Mutational analysis of a nanobody designed against a cyclic di-GMP phosphodiesterase

The target was a cyclic di-GMP phosphodiesterase, or possibly one domain of it, with the sequence: MSNNSGNVRTLLLVDDDQDDQEFFKLALAEIKEPVCCITADNGQEALDQLAMHMYYPDLIFLDMNMPLMNGFKFLERIKDIDHLKHIPVIVYSTSNEPGEISNAKSMGAIDYITKPTKLADLCKLLISVLDKRMKP

The starting binder was a nanobody (VHH) of 119 residues: QLQLVESGGGLVQAGGSLRLSCTASGRTAPMGWFRQGPGKEREFVALITVEDGSTYYADSVKGRFTISRDNAKNTLYLQMNSLKSEDTAVYYCAALLSSSSYYRSTIYWGKGTRVTVSS

Structure prediction before any mutation:
């Protein structure tokens, strides 16, 4: 693979659902891209860890429906943090409500993806996302 | 085991200044300040890195607060100028410690020091 800029090397998935986390990681393994996946179980924990440079992802996938900090609150908070506000965020949600999509993008998310239920569909979506981020 | 001890909080009038200190008892690590205002969730304030001493700030404090570190004393500082009522909070020192005994880093938190900004 030849990629000179915008290459995604580390993904962060913020999602409180362990089955969704495992499904996401399984899809990444199937597409055989050289991408490391880190998971965080809630938005507050993710923000604290990001702010402290525990890790620095190239791309964040953000679940909107989390009990401790919902995804809209996460988007609001990350924009106030100097070294984090430029990390691209993709909302990754079970909802496809047009109002949620519009709100997420207005708050700075670069994309909104409705969670697929089939592995093949998730693999296709991840390939598409990574191709967009790997194109010069 | 890493322990963090904050000091320097108090009551100050709006427009005033305070300097917070945090002494660490362990290995050098990225260190930072967080705060939790009344009825609010904890939020990031500032970070200083070990590698090159780079500093990072929340937008809400940028230009008014300065984070610094005295490596010889293993002490973190937060100089807070032009204080506003919305800066009222408990301020927490935080440090990221990596240990060869563990597979991952852990954020260590101080007990906090209270800052009250009156109008």
């Amino acid at each position: 693979m030849s990629n000179n800029s915008g290459n995604v090397r580390t993904l962060l998935l913020v999602d409180d659902d362990q089955d969704d986390q495992e499904f996401f990681k399984l899809a990444l393994a199937e597409i055989k891209e050289p991408v490391c996946c880190i998971t965080a179980d809630n938005g507050q924990e993710a923000l604290d860890q990001l702010a402290m440079h525990m890790y620095y992802p190239d791309l964040i996938f953000l679940d909107m429906n989390m009990p401790l900090m919902n995804g809209f609150k996460f988007l609001e908070r990350i924009k106030d943090i100097d070294h984090l506000k430029h990390i691209p965020v993709i909302v990754y949600s079970t909802s496809n409500e047009p109002g949620e999509i519009s709100n997420a993008k207005s708050m700075g998310a670069i994309d909104y993806i409705t969670k697929p239920t089939k592995l093949a569909d998730l693999c296709k979506l991840l390939i598409s996302v990574l191709d967009k981020r790997m194109k010069p | 085991q890493l322990q963090l001890v904050e000091s320097g909080g108090g009551l100050v009038q709006a427009g005033g200044s305070l300097r917070l200190s945090c002494t660490a008892s362990g290995r050098t690590a990225p260190m930072g300040w967080f705060r939790q205002g009344p009825g609010k969730e904890r939020e990031f304030v500032a970070l200083i890195t070990v590698e090159d001493g780079s500093t990072y700030y929340a937008d809400s404090v940028k230009g008014r607060f300065t984070i610094s570190r005295d490596n010889a004393k293993n002490t973190l500082y937060l100089q807070m100028n032009s204080l506003k009522s919305e800066d009222t909070a408990v301020y927490y020192c935080a440090a990221l410690l990596s240990s060869s005994s563990y597979y991952r880093s852990t954020i260590y938190w101080g007990k906090g020091t209270r800052v009250t900004v009156s109008s």

Residues are numbered sequentially along each chain, not by an antibody convention. All structures and binding effects described here were predicted by computation, and none was measured.

The site centered on a target helix bearing D48, Q49, A51 and M52, the following loop from H53 to P57, and a second stretch from R77 to K85. In the starting model, binder F34, L47, A94 and I107 gathered around target M52, while binder F44 lay against target A51, I81 and H83. Salt bridges linked binder R42 to target D48, binder D59 to target K85, and binder K62 to target D82. Each design was made from the best one so far, called the incumbent, and compared with it.

With Y103->Q, the binder was predicted to bind the target more avidly. The tyrosine had made no lasting contact with the target, and the glutamine only grazed target C36. A smaller, more flexible polar side chain may have been easier to accommodate in the binder's long CDR3 loop, but so faint a contact did not explain the gain. This design became the incumbent.

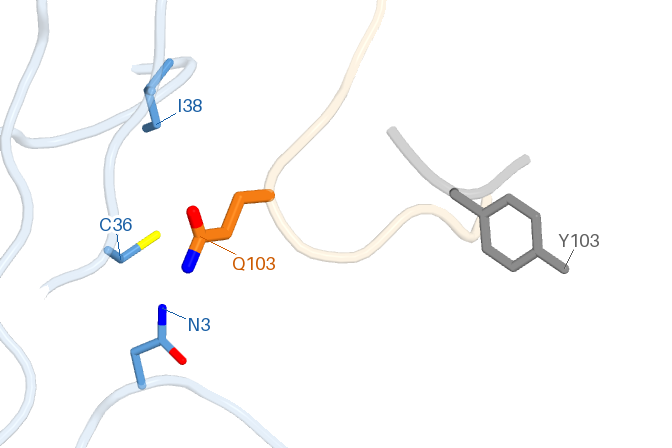
Y103->Q is shown with the old binder laid onto the new pose, the old side chain in gray, the new one in orange, and target N3, C36 and I38 in blue. Here and below, any dashes link polar atoms that lie close in one sampled model; the discussion ignores those that don't recur across predictions.

The next design modeled was T49->K/I107->T, which appeared to impair binding severely. In the incumbent, binder T49 had lightly brushed target H53, and binder I107 had rested against target D48, Q49, M52 and M54. The variant could not be placed reliably on the target, so its contacts were unknown. Threonine would offer the methionines less hydrocarbon surface than isoleucine, and a long, charged lysine might fit poorly at position 49, but the two effects could not be separated. Neither mutation was kept.

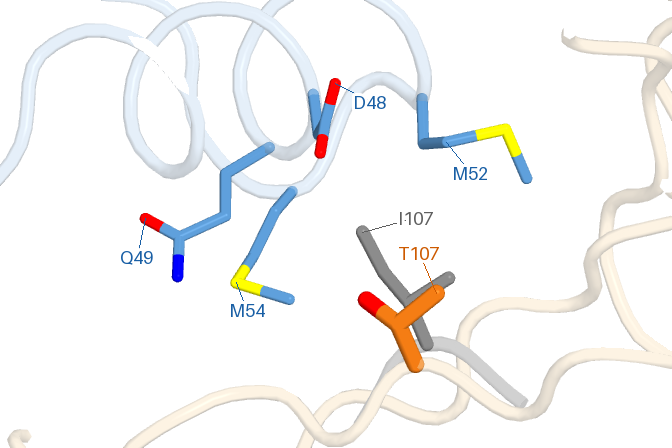
I107->T is shown with target D48, Q49, M52 and M54, the variant laid onto the earlier design's pose.

After P30->Q/L97->R, the binder was expected to hold the target more tightly than the incumbent did. Binder P30 had only skimmed target M52, and the glutamine made similarly light contact with both M52 and M54. Neither leucine nor arginine at binder position 97 engaged the target steadily. Elsewhere, binder T49 and Y56 settled against target M54 and binder E41 met target M69, while binder L47 and Y56 left target H53 and binder L96 left target M54. The benefit may have come from this rearrangement, though neither mutation could be credited alone. Both were carried forward.

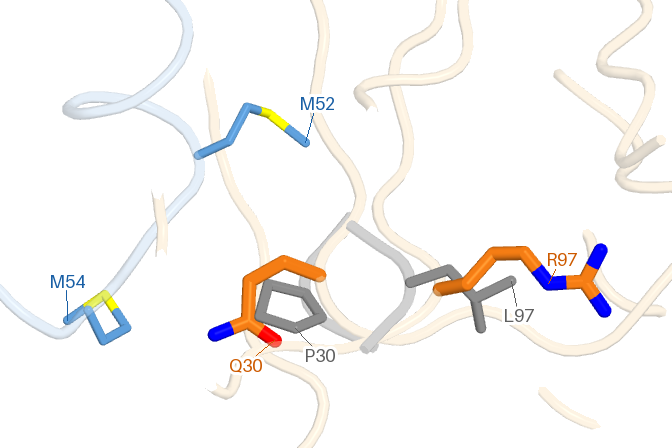
P30->Q/L97->R is shown with target M52 and M54.

When the binder took on L96->D, the computed result was a loss of binding strength. Binder L96, near the start of CDR3, had nestled against target M52 and H53, whereas the aspartate scarcely reached them. A new contact between binder E41 and target K73 did not make up the difference. A short, charged side chain is costly to strip of water and was probably a poor partner for methionine. The incumbent stood.

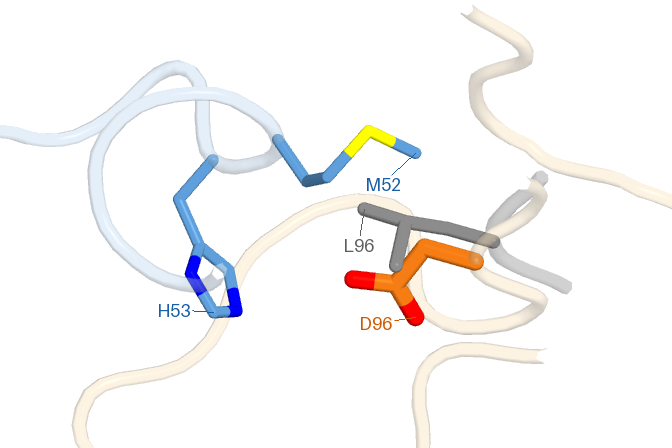
L96->D is shown with target M52 and H53.

Y56->G/Y102->L, applied to the incumbent, yielded a binder predicted to be looser. Binder Y56 had lain against target M54 and H83, and glycine retained only a trace of the H83 contact. In CDR3, binder Y102 had covered target L12, I38, Q49 and H53; the leucine shifted to target T10, I38, H53, Y55, Y56 and P57. Binder L47 gained contact with target M54 and binder R104 hydrogen-bonded to the backbone of target T39, while binder E41 left target M69. Since the leucine remained well engaged, losing the ring at binder position 56 was a plausible cause, but it was not tested alone. Both tyrosines were retained.

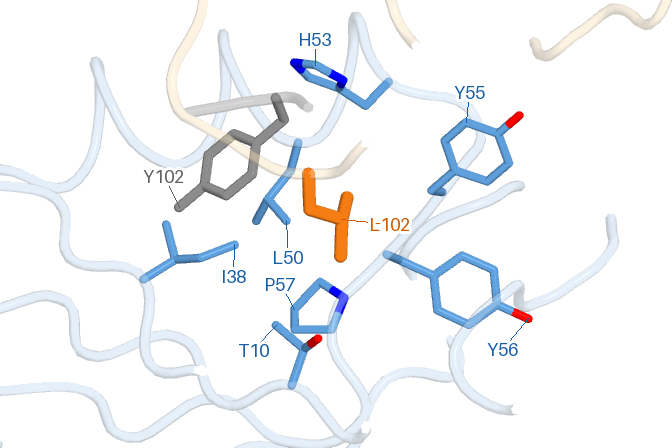
Y102->L is shown with target T10, I38, L50, H53, Y55, Y56 and P57.

It seemed from the model that the T49->S variant bound more strongly than the incumbent. Both side chains touched target M54, and the differences lay elsewhere. Binder Q30 gained a hydrogen bond to the backbone of target M52 and closer contact with M54, and binder Y102 reached target Y56, although binder E41 lost target M69. Removing threonine's methyl group may have let the binder sit more snugly around the target loop. The serine was carried forward in the new incumbent.

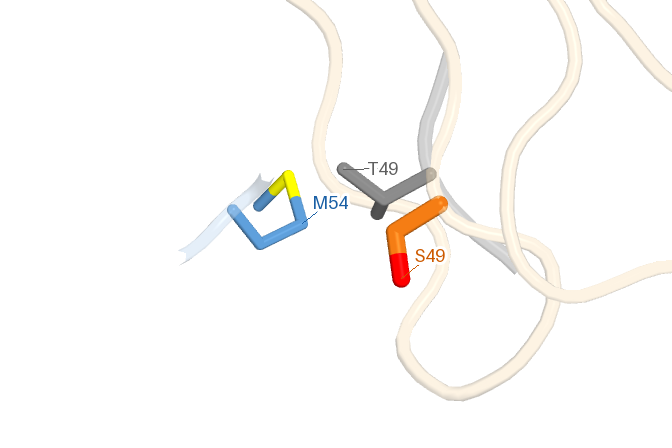
T49->S is shown with target M54.

With S105->N, the binder was predicted to bind less avidly. Binder S105 had made a backbone hydrogen bond with target Q49 and a hydrogen bond to target H53, and asparagine preserved both. The contacts therefore offered no explanation for the decline, and the serine stayed.

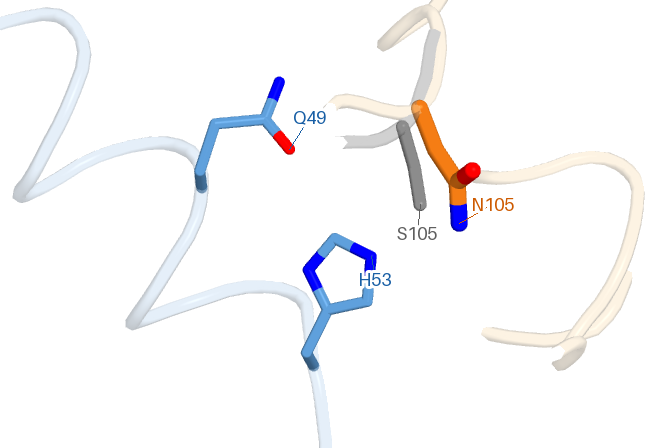
S105->N is shown with target Q49 and H53.

Modeling S49->Y suggested that it impaired binding. Binder S49 had sat against target M54, but the tyrosine leaned on target H53 instead. Binder Q30 and Y56 also lost target M54, and Q30 gave up its hydrogen bond to target M52, although binder S101 gained contact with target Y55. Together with the advantage of serine over threonine, this implied that position 49 needed a small residue to let its neighbors close in. The mutation was discarded.

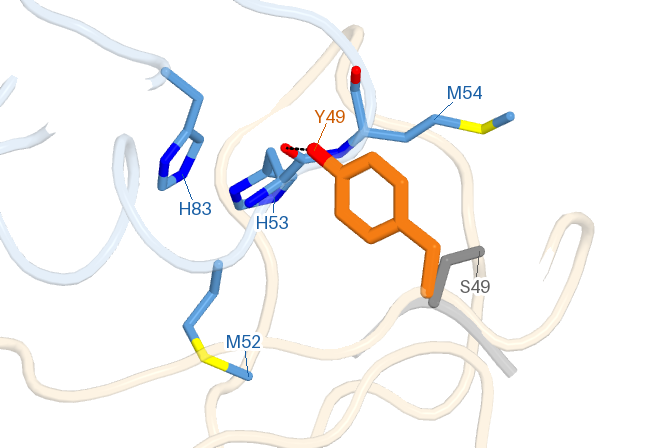
S49->Y is shown with target M52, H53, M54 and H83.

After L96->Q, the modeled binder held the target far more loosely than the incumbent did. The glutamine kept the leucine's contact with target M52 but not that with H53. Further along CDR3, binder S105 lost its hydrogen bond to target H53, and binder Y102 withdrew from target Y56 and P57, while binder R104 gained a hydrogen bond to the backbone of target T39. Glutamine is near leucine in size, so nonpolar character and shape probably mattered here, perhaps by positioning the rest of the loop. The incumbent was unchanged.

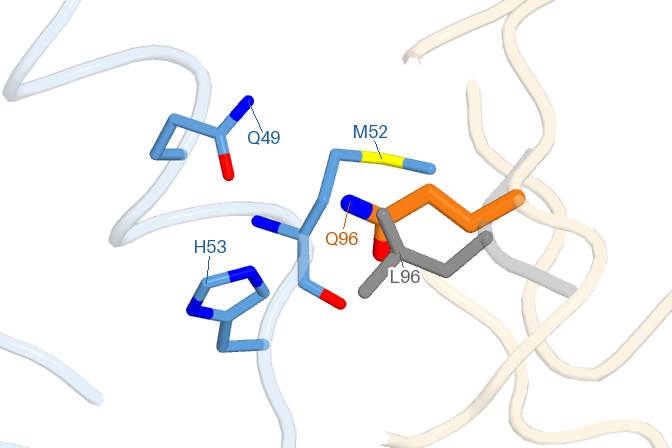
L96->Q is shown with target Q49, M52 and H53.

Were the binder to take on L96->S, the calculation indicated, binding would weaken. The serine touched target M54 in place of M52 and H53. Binder Q30 lost its hydrogen bond to target M52, binder S49 lost target M54, and binder Y102 lost target L12. New contacts from binder R104 to target T39 and E45 did not compensate. Like aspartate and glutamine, serine presumably could not replace the leucine's hydrophobic surface, and L96 was kept.

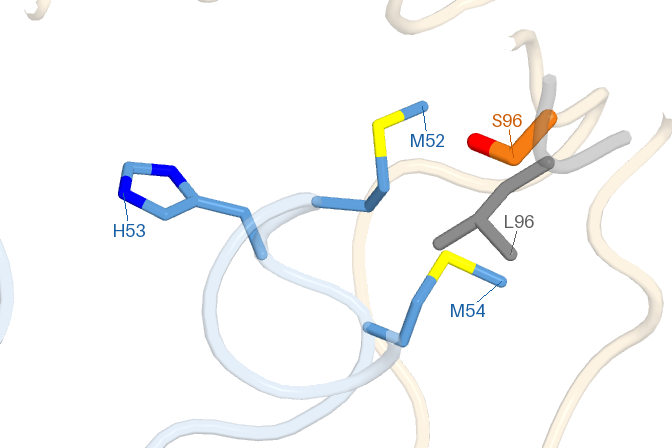
L96->S is shown with target M52, H53 and M54.

S99->G, introduced into the incumbent, yielded a looser binder in the prediction. Binder S99 had made only glancing contact with target H53, M54 and Y55, and glycine made none that persisted. Binder Y102 left target L12 and I38, and the hydrogen bond from binder Q30 to target M52 disappeared. In exchange, binder Y102 and R104 formed hydrogen bonds with target H53 and T39, respectively, and binder Q103 met target I38. Because glycine frees the backbone, the serine may have served mainly to maintain the shape of CDR3. It was retained.

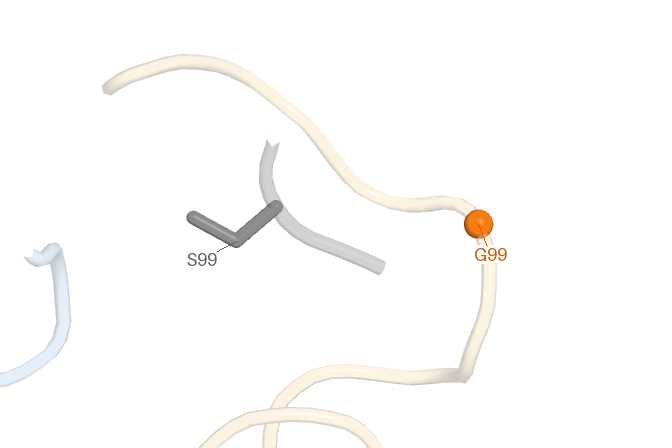
S99->G is shown with the old binder laid onto the new pose and no target residue near enough to be drawn.

The Y102->Q variant seemed, as modeled, to bind less strongly than the incumbent. Binder Y102 had occupied a broad, largely hydrophobic patch formed by target L12, I38, L50, H53, Y55, Y56 and P57. Glutamine made only a backbone hydrogen bond with target H53. Binder Q30 and Q103 lost their hydrogen bonds to target M52 and H53, respectively, and binder S49 lost target M54. A slender polar side chain was apparently no substitute for an aromatic ring on this surface, and the incumbent stood.

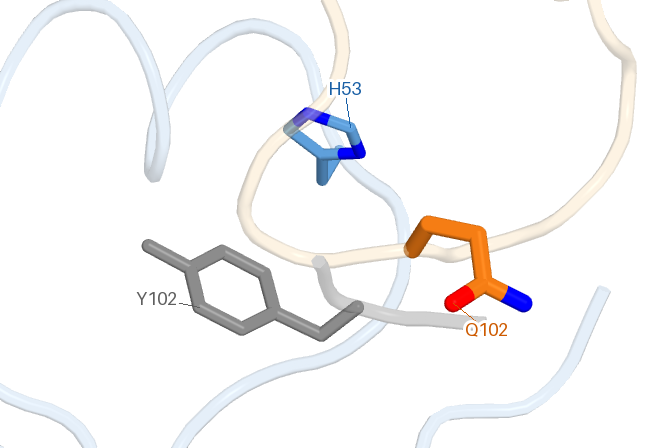
Y102->Q is shown with target H53, the old binder laid onto the new pose.

With Y102->G, the binder was expected to bind less avidly. Lacking a side chain, glycine kept none of the tyrosine's contacts with the hydrophobic patch. The hydrogen bonds of binder Q30 and Q103 were again lost, as was the salt bridge from binder R104 to target D41. This suggested that the ring both covered nonpolar surface and anchored the loop so that nearby polar groups could pair. The mutation was not kept.

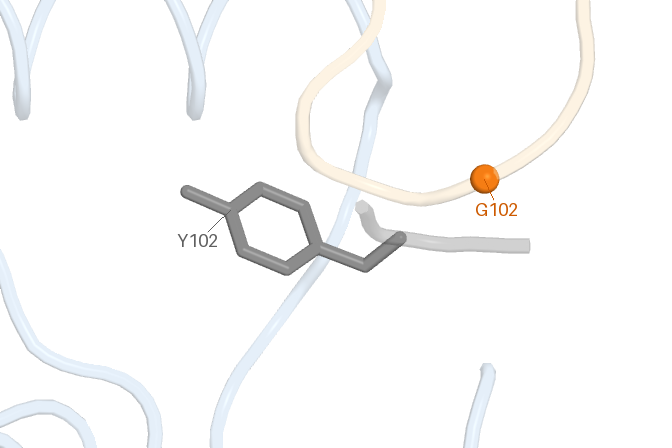
Y102->G is shown with the old binder laid onto the new pose and no target residue within drawing distance.

What was modeled next was S105->D, and it appeared to leave binding about the same. Aspartate preserved the serine's hydrogen bonds with target Q49 and H53 and also pressed against H53. The position thus seemed to tolerate a negative charge, although the contacts did not make clear why aspartate fared better than the similarly sized asparagine. With no clear gain, the incumbent kept S105.

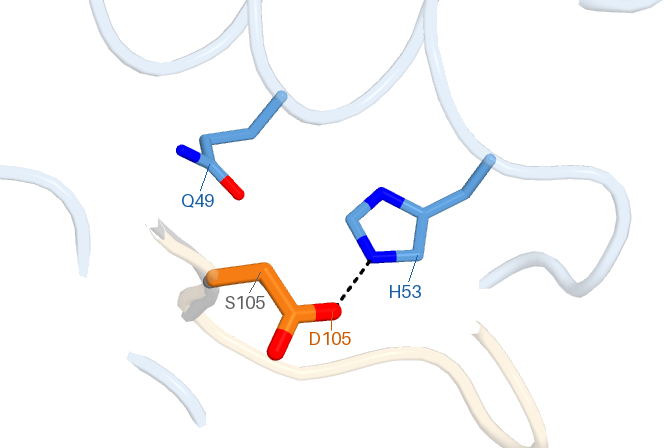
S105->D is shown with target Q49 and H53.

After Q30->N, the binder was predicted to hold the target more loosely than the incumbent did. Asparagine, shorter by a methylene group, still hydrogen-bonded to the backbone of target M52 but no longer lay against M54. Binder Y102 lost target L12 and L50, and binder Q103 lost its backbone hydrogen bond with target H53. Glutamine's extra length probably allowed it to bond and pack at once without displacing the rest of the interface. Q30 was retained.

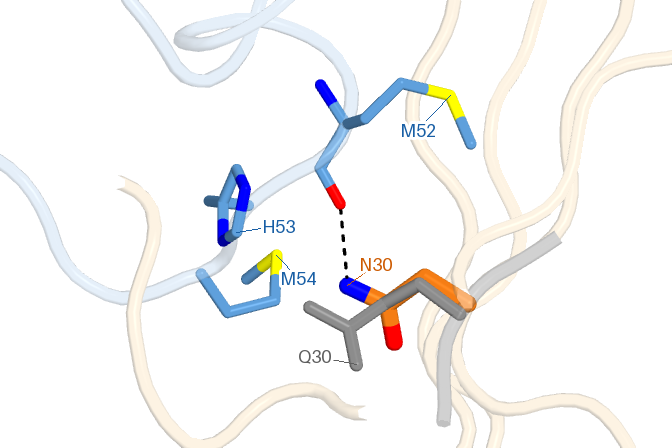
Q30->N is shown with target M52, H53 and M54.

The best design overall carried P30->Q/T49->S/L97->R/Y103->Q. It was predicted to bind far better than the starting design, and its interface was modeled with confidence.

Its sequence was: QLQLVESGGGLVQAGGSLRLSCTASGRTAQMGWFRQGPGKEREFVALISVEDGSTYYADSVKGRFTISRDNAKNTLYLQMNSLKSEDTAVYYCAALRSSSSYQRSTIYWGKGTRVTVSS

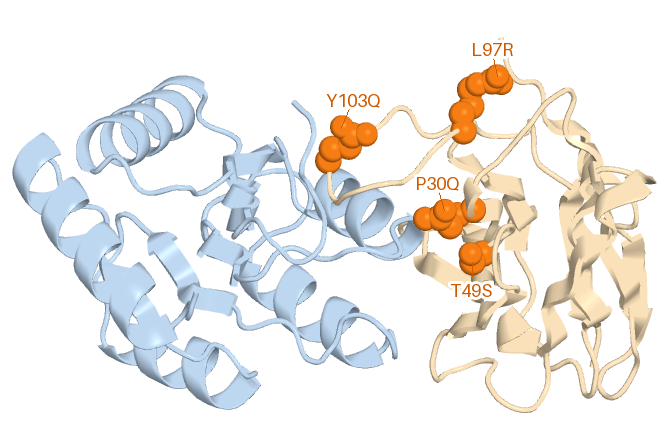
The whole final complex is shown with the target in pale blue, the binder in pale orange, and the side chains that differ from the start as orange spheres.

Taken together, the predictions favored a binder that enclosed target M52, H53 and M54 and covered the adjoining hydrophobic patch. The clearest preferences were for nonpolar leucine at binder position 96 and the large ring of tyrosine at 102. Around target M54, they favored a small serine at binder position 49 and a glutamine at 30, long enough to touch that methionine while bonding to the target backbone. Binder F34, F44, L47, Y56, A94, I107 and W109 supplied further packing, though none was varied alone. At the polar margins, binder R42, K62 and R104 paired with acidic target residues, binder D59 paired with target K85, and serine or aspartate at binder position 105 bonded to target H53. Glutamine was preferred to tyrosine at binder position 103.

The predictions argued against polar or charged replacements for binder L96, bulk at 49, glycine at 99 or 102, glutamine at 102, and asparagine at 30 or 105, as well as the pairs T49->K/I107->T and Y56->G/Y102->L. In these models, new hydrogen bonds did not repay the loss of hydrophobic packing around the target's central loop.